Substitutions in a nanobody against a Rho termination factor N-terminal domain-containing protein

The target was a Rho termination factor N-terminal domain-containing protein from Acetobacteraceae.

Target sequence: MSHDKAPHTSSSLHDLARKATHSPKLLTKAEIIQLADHVLKGGEHASEFEKEVAKKARHNPEGLEENEIIALGKKTLSA

Starting nanobody, numbered sequentially along the chain: EVQLLESGGGLVQPGGSLRLSCAASGFTFSKSDMSWVRQAPGKGPEWVSGIFSRTGSTYYARSVKGRFTISRDNSKNTLYLQMNSLRAEDTAVYYCARDGDDGVAVDDEDYYDYRGQGTLVTVSS

Structure prediction before any mutation:
């Protein structure tokens, strides 16, 4: 029940978010953009900070600091 | 109703500098995140730089970081792009754009408006 009725985070996106949290240096530009798009589309209760990080990532994924990539991952994993 | 008018383009030699301006109207400029986007002949649009309204934080494409500076003057509803150390590959039409949570999407970009004609920057010997 906990994750299959209305998933905001698919299983592949969940795995990507875990990767971002544990191994931010290993994400590709496309993977970072996937997390950012998720946060912007309907992270639902994203803070203004989280939205800014996601917008920065959408425009300029290569310019994110590691802690910003981790923040996207953590937001994607949270409910 | 949203209007963005770019100016300040021109012909400049490699290594030169140019300052672009964008006059904004029809929306609350001081609460809007803004970007510069450029389009070189025969190529698709390329995001250049952005600035957040809440924090004033700026960020840049790798190709221009260290050479270009985005800024804003909320009292004049104006966005700026200072371009230093210009190179031939910077030749493009430059557009300012409003980023936004309000869902204003440009057809192929999804994250900004184009308003007006843009301003042409040509970097040539």
């Amino acid at each position: 029940m906990s994750h299959d009725k209305a998933p905001h985070t698919s299983s592949s996106l969940h795995d990507l978010a875990r990767k971002a949290t544990h191994s931010p240096k290993l994400l590709t530009k496309a993977e970072i953009i996937q997390l950012a798009d998720h946060v912007l589309k309907g992270g639902e209760h994203a803070s203004e900070f989280e939205k800014e990080v996601a917008k920065k990532a959408r425009h300029n994924p290569e310019g994110l600091e590691e802690n910003e990539i981790i923040a996207l991952g953590k937001k994607t994993l949270s409910a | 109703e949203v209007q963005l008018l770019e100016s300040g383009g021109g012909l400049v030699q490699p290594g030169g500098s140019l300052r672009l301006s964008c006059a904004a109207s029809g929306f609350t400029f001081s609460k809007s995140d803004m970007s510069w986007v450029r389009q070189a002949p025969g190529k698709g649009p390329e995001w250049v730089s952005g600035i957040f309204s809440r924090t004033g934080s700026t960020y840049y494409a790798r190709s221009v970081k260290g050479r270009f500076t985005i800024s804003r003057d909320n009292s004049k509803n104006t966005l700026y792009l200072q371009m230093n150390s210009l190179r031939a590959e910077d030749t493009a039409v430059y557009y300012c754009a409003r980023d936004g949570d309000d869902g204003v999407a440009v057809d192929d970009e999804d994250y900004y408006d184009y308003r007006g004609q843009g301003t042409l920057v040509t970097v040539s010997s």

Every structure and binding outcome described here was predicted by computation, and none was measured.

1. The first design changed F to T at position 52, Y to W at 59 and G to K at 100. Its predicted binding outlook was negative against the reference, meaning the best design so far, here the starting nanobody. In CDR2, binder F52 had rested against target E52 and K55, and binder Y59 against target K56 and H59, while G100 in CDR3 had grazed target K55. The variant had no reliable pose. Lost aromatic packing or a new positive charge near a lysine could have been responsible.

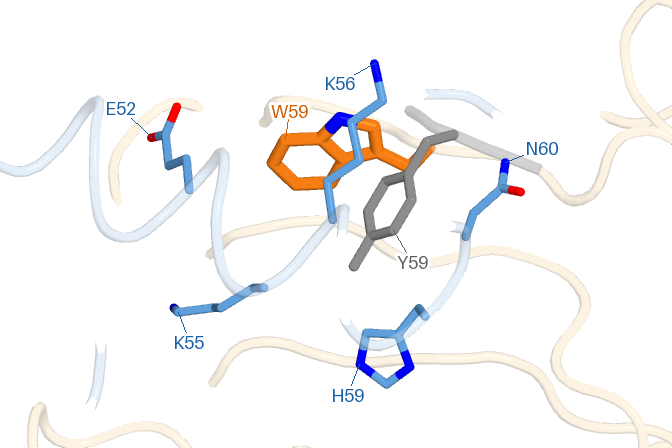
Y to W at binder position 59 near target K55, K56 and H59, with the old side chain gray, the new one orange and target residues blue. Throughout, dashed lines are the polar contacts of just the one model drawn; some don't hold up in repeat predictions, and the text doesn't count them.

2. With Y to E at position 59, D to S at 101 and Y to I at 111, the binder was predicted to underperform the reference. Binder Y59 and Y111 had both packed against target H59, and binder D101 had lightly touched target K55. No dependable complex emerged, perhaps because the histidine had lost aromatic neighbours.

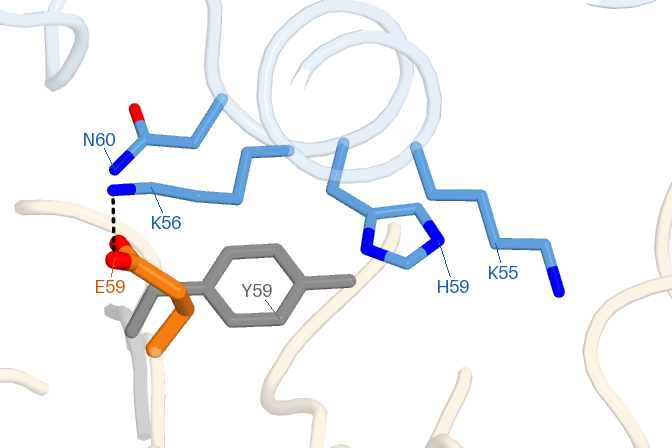
Y to E at binder position 59, with target K55, K56, H59 and N60.

3. Carrying S to A at position 53, A to F at 105 and D to E at 108, the modelled complex appeared about as stable as the reference. Position 53 still made no consistent contact. Binder F105 gained packing against target L40 and binder E108 brushed target R58, but binder Y111 stopped packing against target H59. Gain and loss may have cancelled, and the substitutions were not kept.

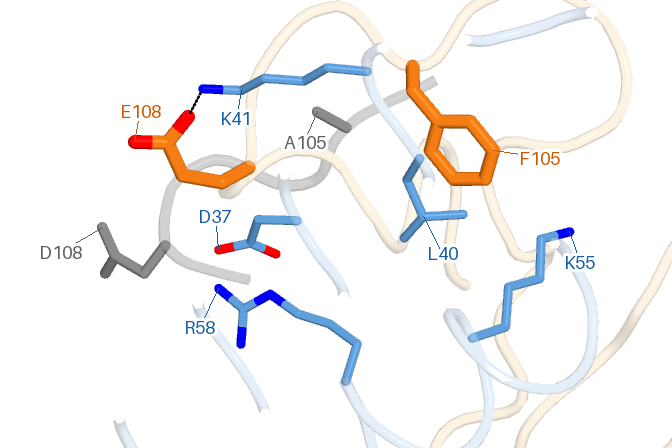
A to F at position 105 and D to E at 108 near target L40 and R58, with the old binder laid onto the new pose.

4. Changing D to N at position 99 and Y to L at 111 weakened predicted affinity. Binder D99 had lightly touched target K55 and H59, and binder Y111 had lain against that histidine. The variant could not be placed with confidence. Asparagine removed a negative charge near a lysine and leucine removed an aromatic ring, and either might have mattered.

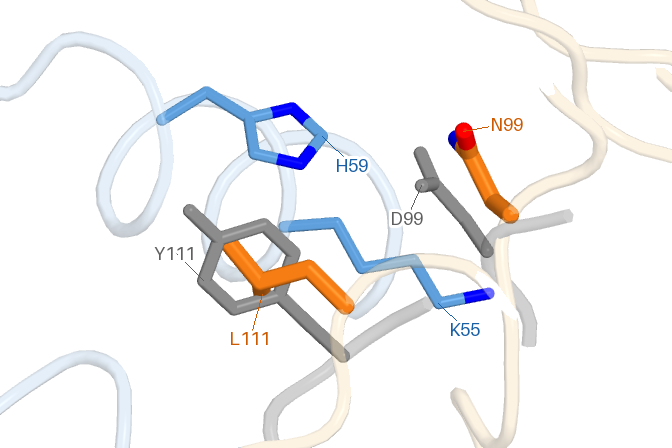
Y to L at binder position 111 and D to N at 99, with target K55 and H59.

5. The binder bearing R to I at position 54 and T to S at 55 outperformed the reference in the predictions. Binder R54 had packed against target E48 and formed a salt bridge with target E52, whereas isoleucine kept only the packing. Binder S55 hydrogen-bonded to target E52, which threonine had simply leaned on. The salt bridge therefore seemed dispensable, possibly because the serine hydroxyl gave the glutamate another partner. Both substitutions were carried forward in the new reference.

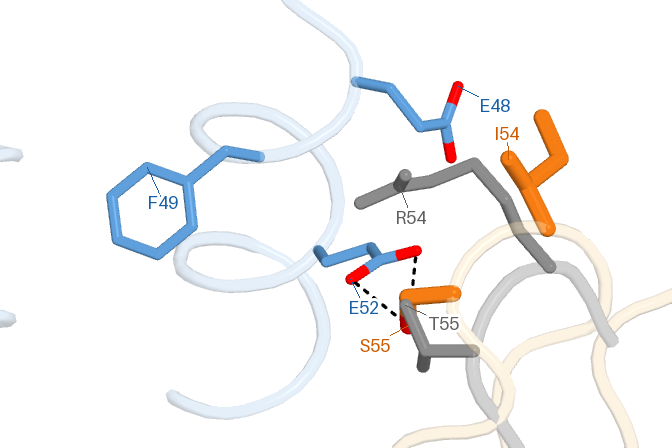
R to I at binder position 54 and T to S at 55, with target E48, F49 and E52.

6. The takeaway for G to P at position 100 and D to G at 108 was that predicted binding held steady. Binder P100 preserved the backbone hydrogen bond that glycine made to target K55, suggesting that the loop could accept a rigid residue here. Binder G108 newly grazed target R58, while binder G103 lost its backbone hydrogen bond to that arginine. The reference stayed unchanged.

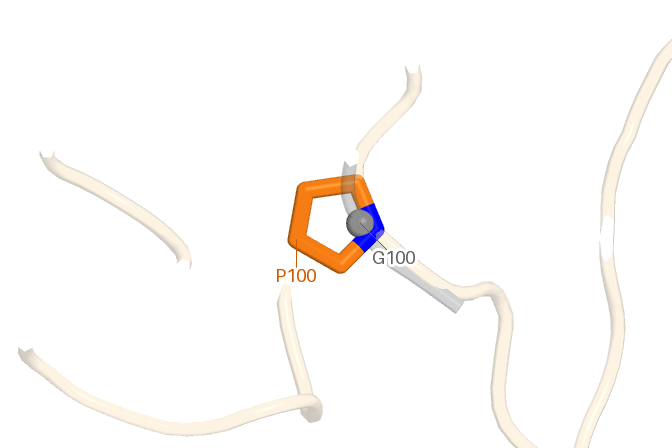
G to P at binder position 100, with no target residue near enough to be drawn.

7. For Y to F at position 59 and D to E at 102, the computed binding outlook was negative. Binder Y59 had packed against target K56 and H59, and binder D102 had just reached target L40 and R58. Although both substitutions were conservative, no trustworthy pose resulted. The missing hydroxyl or the longer acidic side chain could have been the cause.

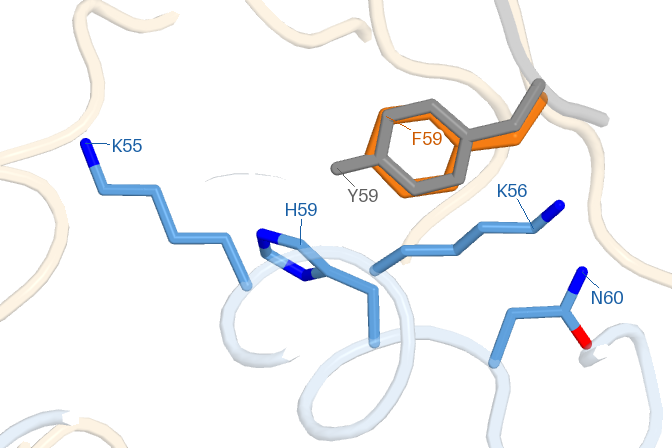
Y to F at binder position 59, with target K55, K56, H59 and N60.

8. With F to K at position 52 and D to W at 102, the binder was predicted to underperform the reference by a wide margin. Binder F52 had lain against target E52 and K55, while binder D102 had skimmed target L40 and R58. The new binding geometry was uncertain. Lysine plausibly sacrificed a flat packing surface and repelled target K55, though the bulky tryptophan may have contributed.

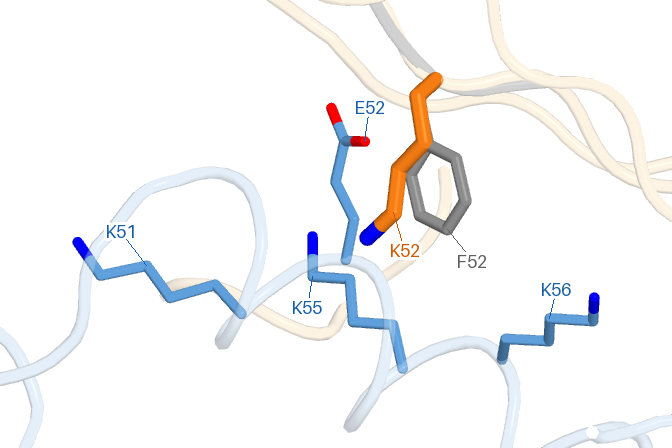
F to K at binder position 52 near target K51, E52, K55 and K56, with the variant laid onto the earlier pose.

9. Carrying S to E at position 35, S to Y at 55 and G to R at 100, the modelled complex appeared far less stable than the reference. Binder S35 had brushed target H59, binder S55 had hydrogen-bonded to target E52, and the backbone of binder G100 had bonded to target K55. No convincing pose remained. Each small residue became much larger, so crowding was a reasonable suspicion, as was repulsion between the arginine and target K55.

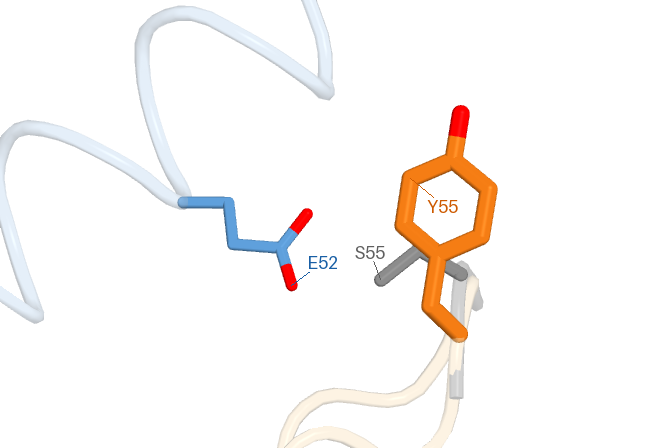
S to Y at binder position 55, with target E52.

10. Changing E to G at position 109 and D to L at 110 improved predicted affinity. Neither position contacted the target consistently, before or after. Elsewhere in CDR3, D101 gained a salt bridge with target K55, and the backbone hydrogen bond to target R58 passed from binder G103 to D102. The benefit therefore looked indirect, perhaps arising from a change in loop shape. This design became the reference.

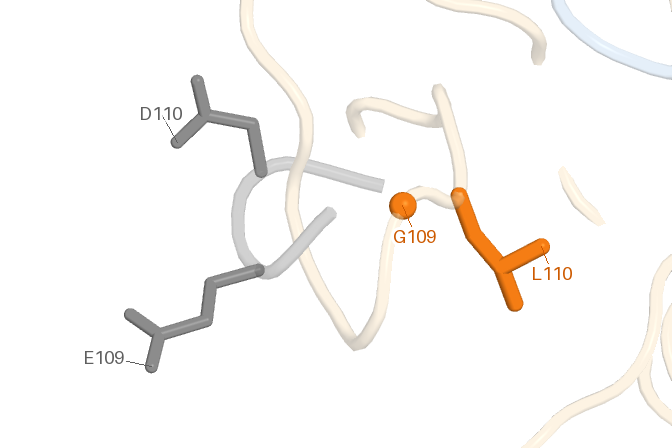
E to G at position 109 and D to L at 110, with the old binder laid onto the new pose and no target residue near enough to be drawn.

11. The binder bearing D to L at position 102 and D to G at 108 was predicted to perform like the reference. Binder position 102 lost its backbone hydrogen bond to target R58, and neither new residue made a lasting contact. That bond apparently contributed little, and the reference was retained.

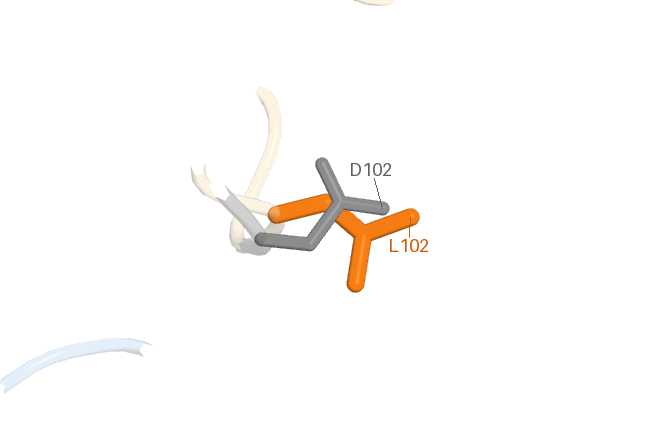
D to L at binder position 102, with no target residue near enough to be drawn.

12. For D to L at position 102 with V to T at 106, the takeaway was little change in expected binding. Binder L102 gave up the backbone bond to target R58 and grazed target L40 and K41, while position 106 still had no regular partner. Binder R62 gained a hydrogen bond to the backbone of target E62, and binder Y111 a backbone hydrogen bond to target H59. These brought no clear net benefit, and the design was set aside.

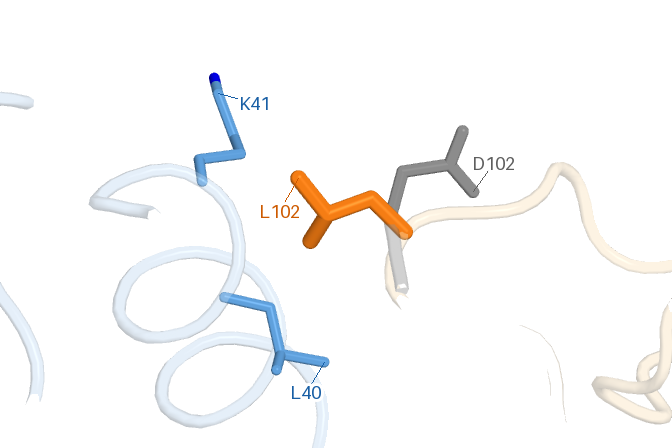
D to L at binder position 102, with target L40 and K41.

13. With D to T at position 99 and G to R at 103, the predicted binding outlook was strongly negative. Binder D99 had lightly touched target H59, and binder G103 target D37 and R58. The variant lacked a reliable pose, and such faint contacts did not explain so large a drop. The loop may have depended on the aspartate's charge or the glycine's small size and flexibility.

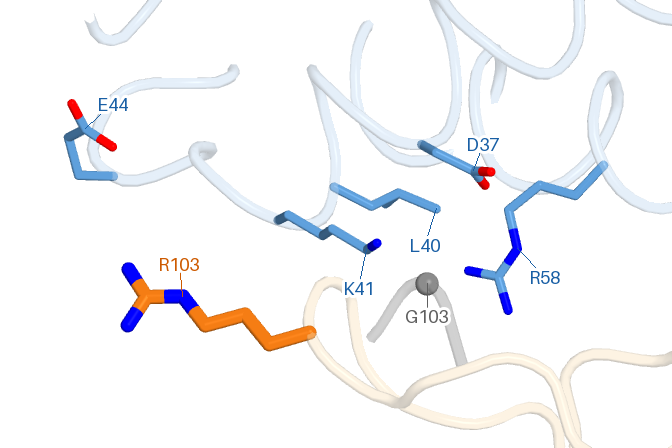
G to R at binder position 103 near target D37, L40 and R58, with the variant laid onto the earlier pose.

14. The binder carrying D to Y at position 33, F to R at 52 and Y to K at 111 fell far below the reference in predicted binding. D33 in CDR1 had formed a salt bridge with target K55, binder F52 had packed against target E52 and K55, and binder Y111 against target R58 and H59. The variant could not be positioned reliably. Removing an acid and adding positive charges probably suited this basic surface poorly, besides disturbing the packing.

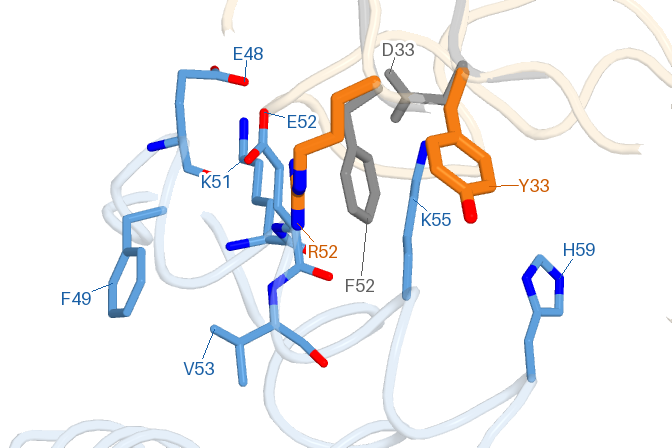
F to R at binder position 52 and D to Y at 33 near target K51, E52 and K55, with the variant laid onto the earlier pose.

15. Carrying D to Y at position 102 and Y to K at 111, the computed complex appeared less stable than the reference. The pose shifted, and binder Y102 packed against target L40, K51 and K55 in place of the backbone bond to target R58. Binder K111 only grazed target R58 and H59, where tyrosine had packed, and binder D101 lost its salt bridge to target K55. A new backbone hydrogen bond from binder G100 to target K55 and packing of binder Y112 against target H59 apparently did not compensate.

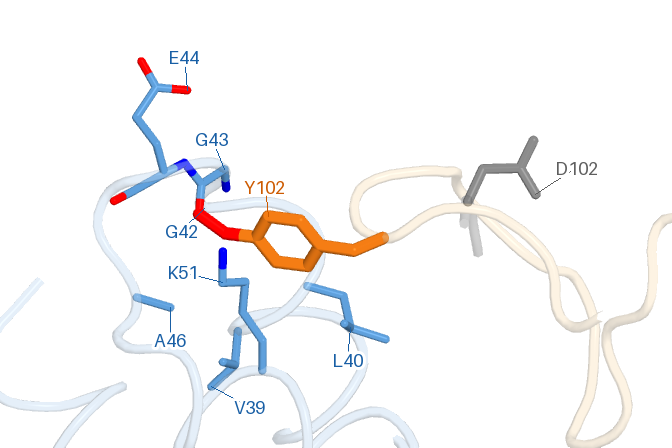
D to Y at position 102 near target L40, G43 and K51, with the old binder laid onto the new pose.

16. Changing G to P at position 100, D to L at 102 and V to T at 104 improved predicted affinity. Binder L102 traded the backbone bond to target R58 for packing against target G43 and K51. Binder positions 100 and 104 lost their light contact with target R58, though P100 still brushed target K55. Binder D33 gained a salt bridge to target K51, and binder D99 packed against target K55 and hydrogen-bonded to target H59, while binder D101 lost its salt bridge. Proline and leucine had each appeared in neutral designs, so the gain may have required the combination or the threonine. All three entered the new reference.

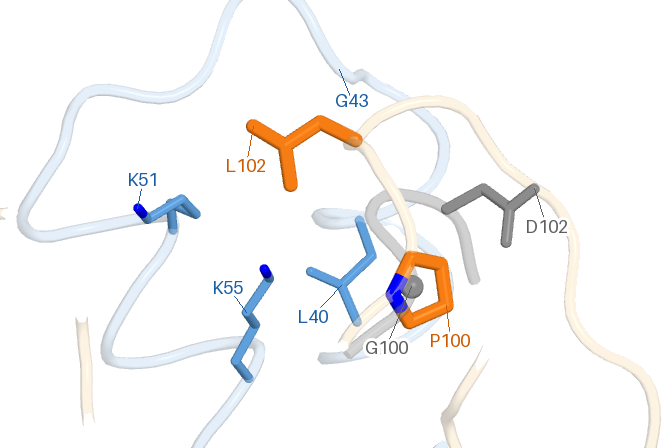
D to L at position 102 and G to P at 100 near target L40, G43, K51 and K55, with the old binder laid onto the new pose.

17. The binder bearing P to I at position 100 and G to N at 103 was predicted to underperform the reference greatly. Binder I100 grazed target K55 as proline had. Binder G103 had made a backbone-to-backbone hydrogen bond with target L40, whereas asparagine only skimmed target L40 and G43. Binder L102 moved its packing from target G43 to L40 and binder Y112 gained packing against target H59, but the bonds from binder D33 to target K51 and binder D99 to target H59 disappeared. Replacing either proline or glycine could have upset the loop's shape.

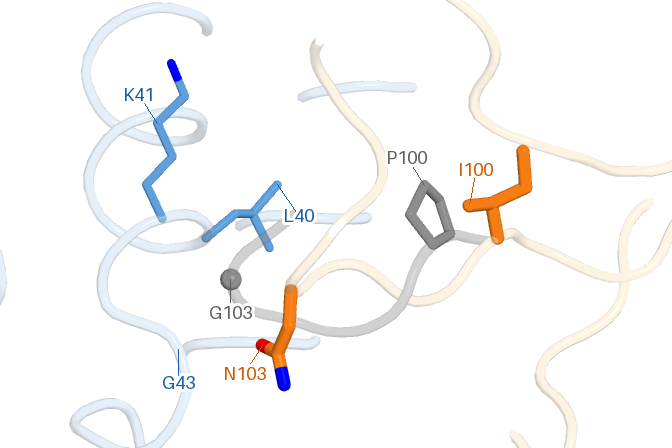
G to N at binder position 103 and P to I at 100, with target L40, K41 and G43.

18. The takeaway for I to V at position 54 and V to I at 106 was that modelled binding held steady. Binder V54 still packed against target E48, binder I106 still brushed target R58, and binder S55 gained a backbone hydrogen bond to target E52. Both sites seemed to tolerate a small change in size, and the reference stood.

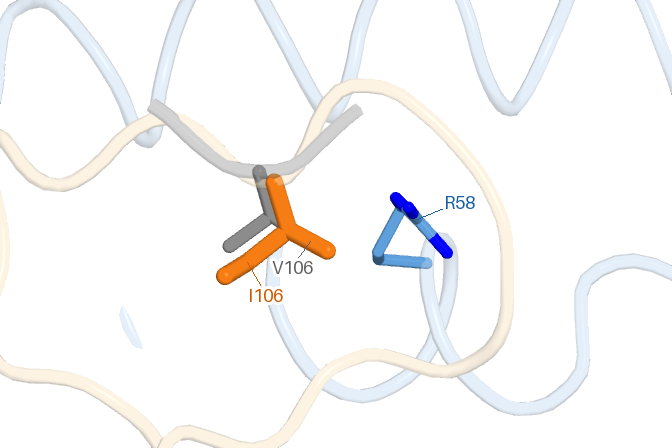
V to I at binder position 106, with target R58.

Design 16 was the best overall, combining its own substitutions with those of designs 5 and 10. It was predicted to bind far better than the starting nanobody, with moderate confidence in its modelled interface.

Final sequence: EVQLLESGGGLVQPGGSLRLSCAASGFTFSKSDMSWVRQAPGKGPEWVSGIFSISGSTYYARSVKGRFTISRDNSKNTLYLQMNSLRAEDTAVYYCARDPDLGTAVDDGLYYDYRGQGTLVTVSS

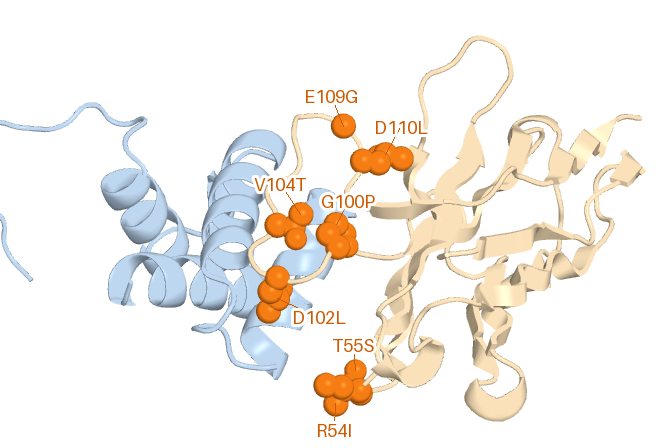
The whole final complex, with the target pale blue, the binder pale orange and side chains that differ from the start as orange spheres.

The predictions favored a binder that met the target's lysine-rich helix with acids and aromatic rings. Binder D33 paired with target K51 and K55, and binder D99 engaged target K55 and H59. Binder F52 covered target E52 and K55, while binder W47, Y59 and Y111 gathered around target H59. Toward the helix's acidic end, isoleucine or valine at binder position 54 suited target E48, and serine at 55 offered target E52 a hydrogen bond.

In CDR3, the favored design combined P100, a hydrophobic L102 against target G43 and K51, T104, and uncharged residues at 109 and 110. Shape appeared to matter too, since backbone hydrogen bonds linked binder G103 to target L40, binder D107 and G109 to target R58, and framework Y60 to target N60. The predictions disfavored designs that replaced binder D33, F52, Y59, D99, G103 or Y111, or put lysine or arginine at 52, 100, 103 or 111. Those substitutions always came with others, so each caution remained an inference.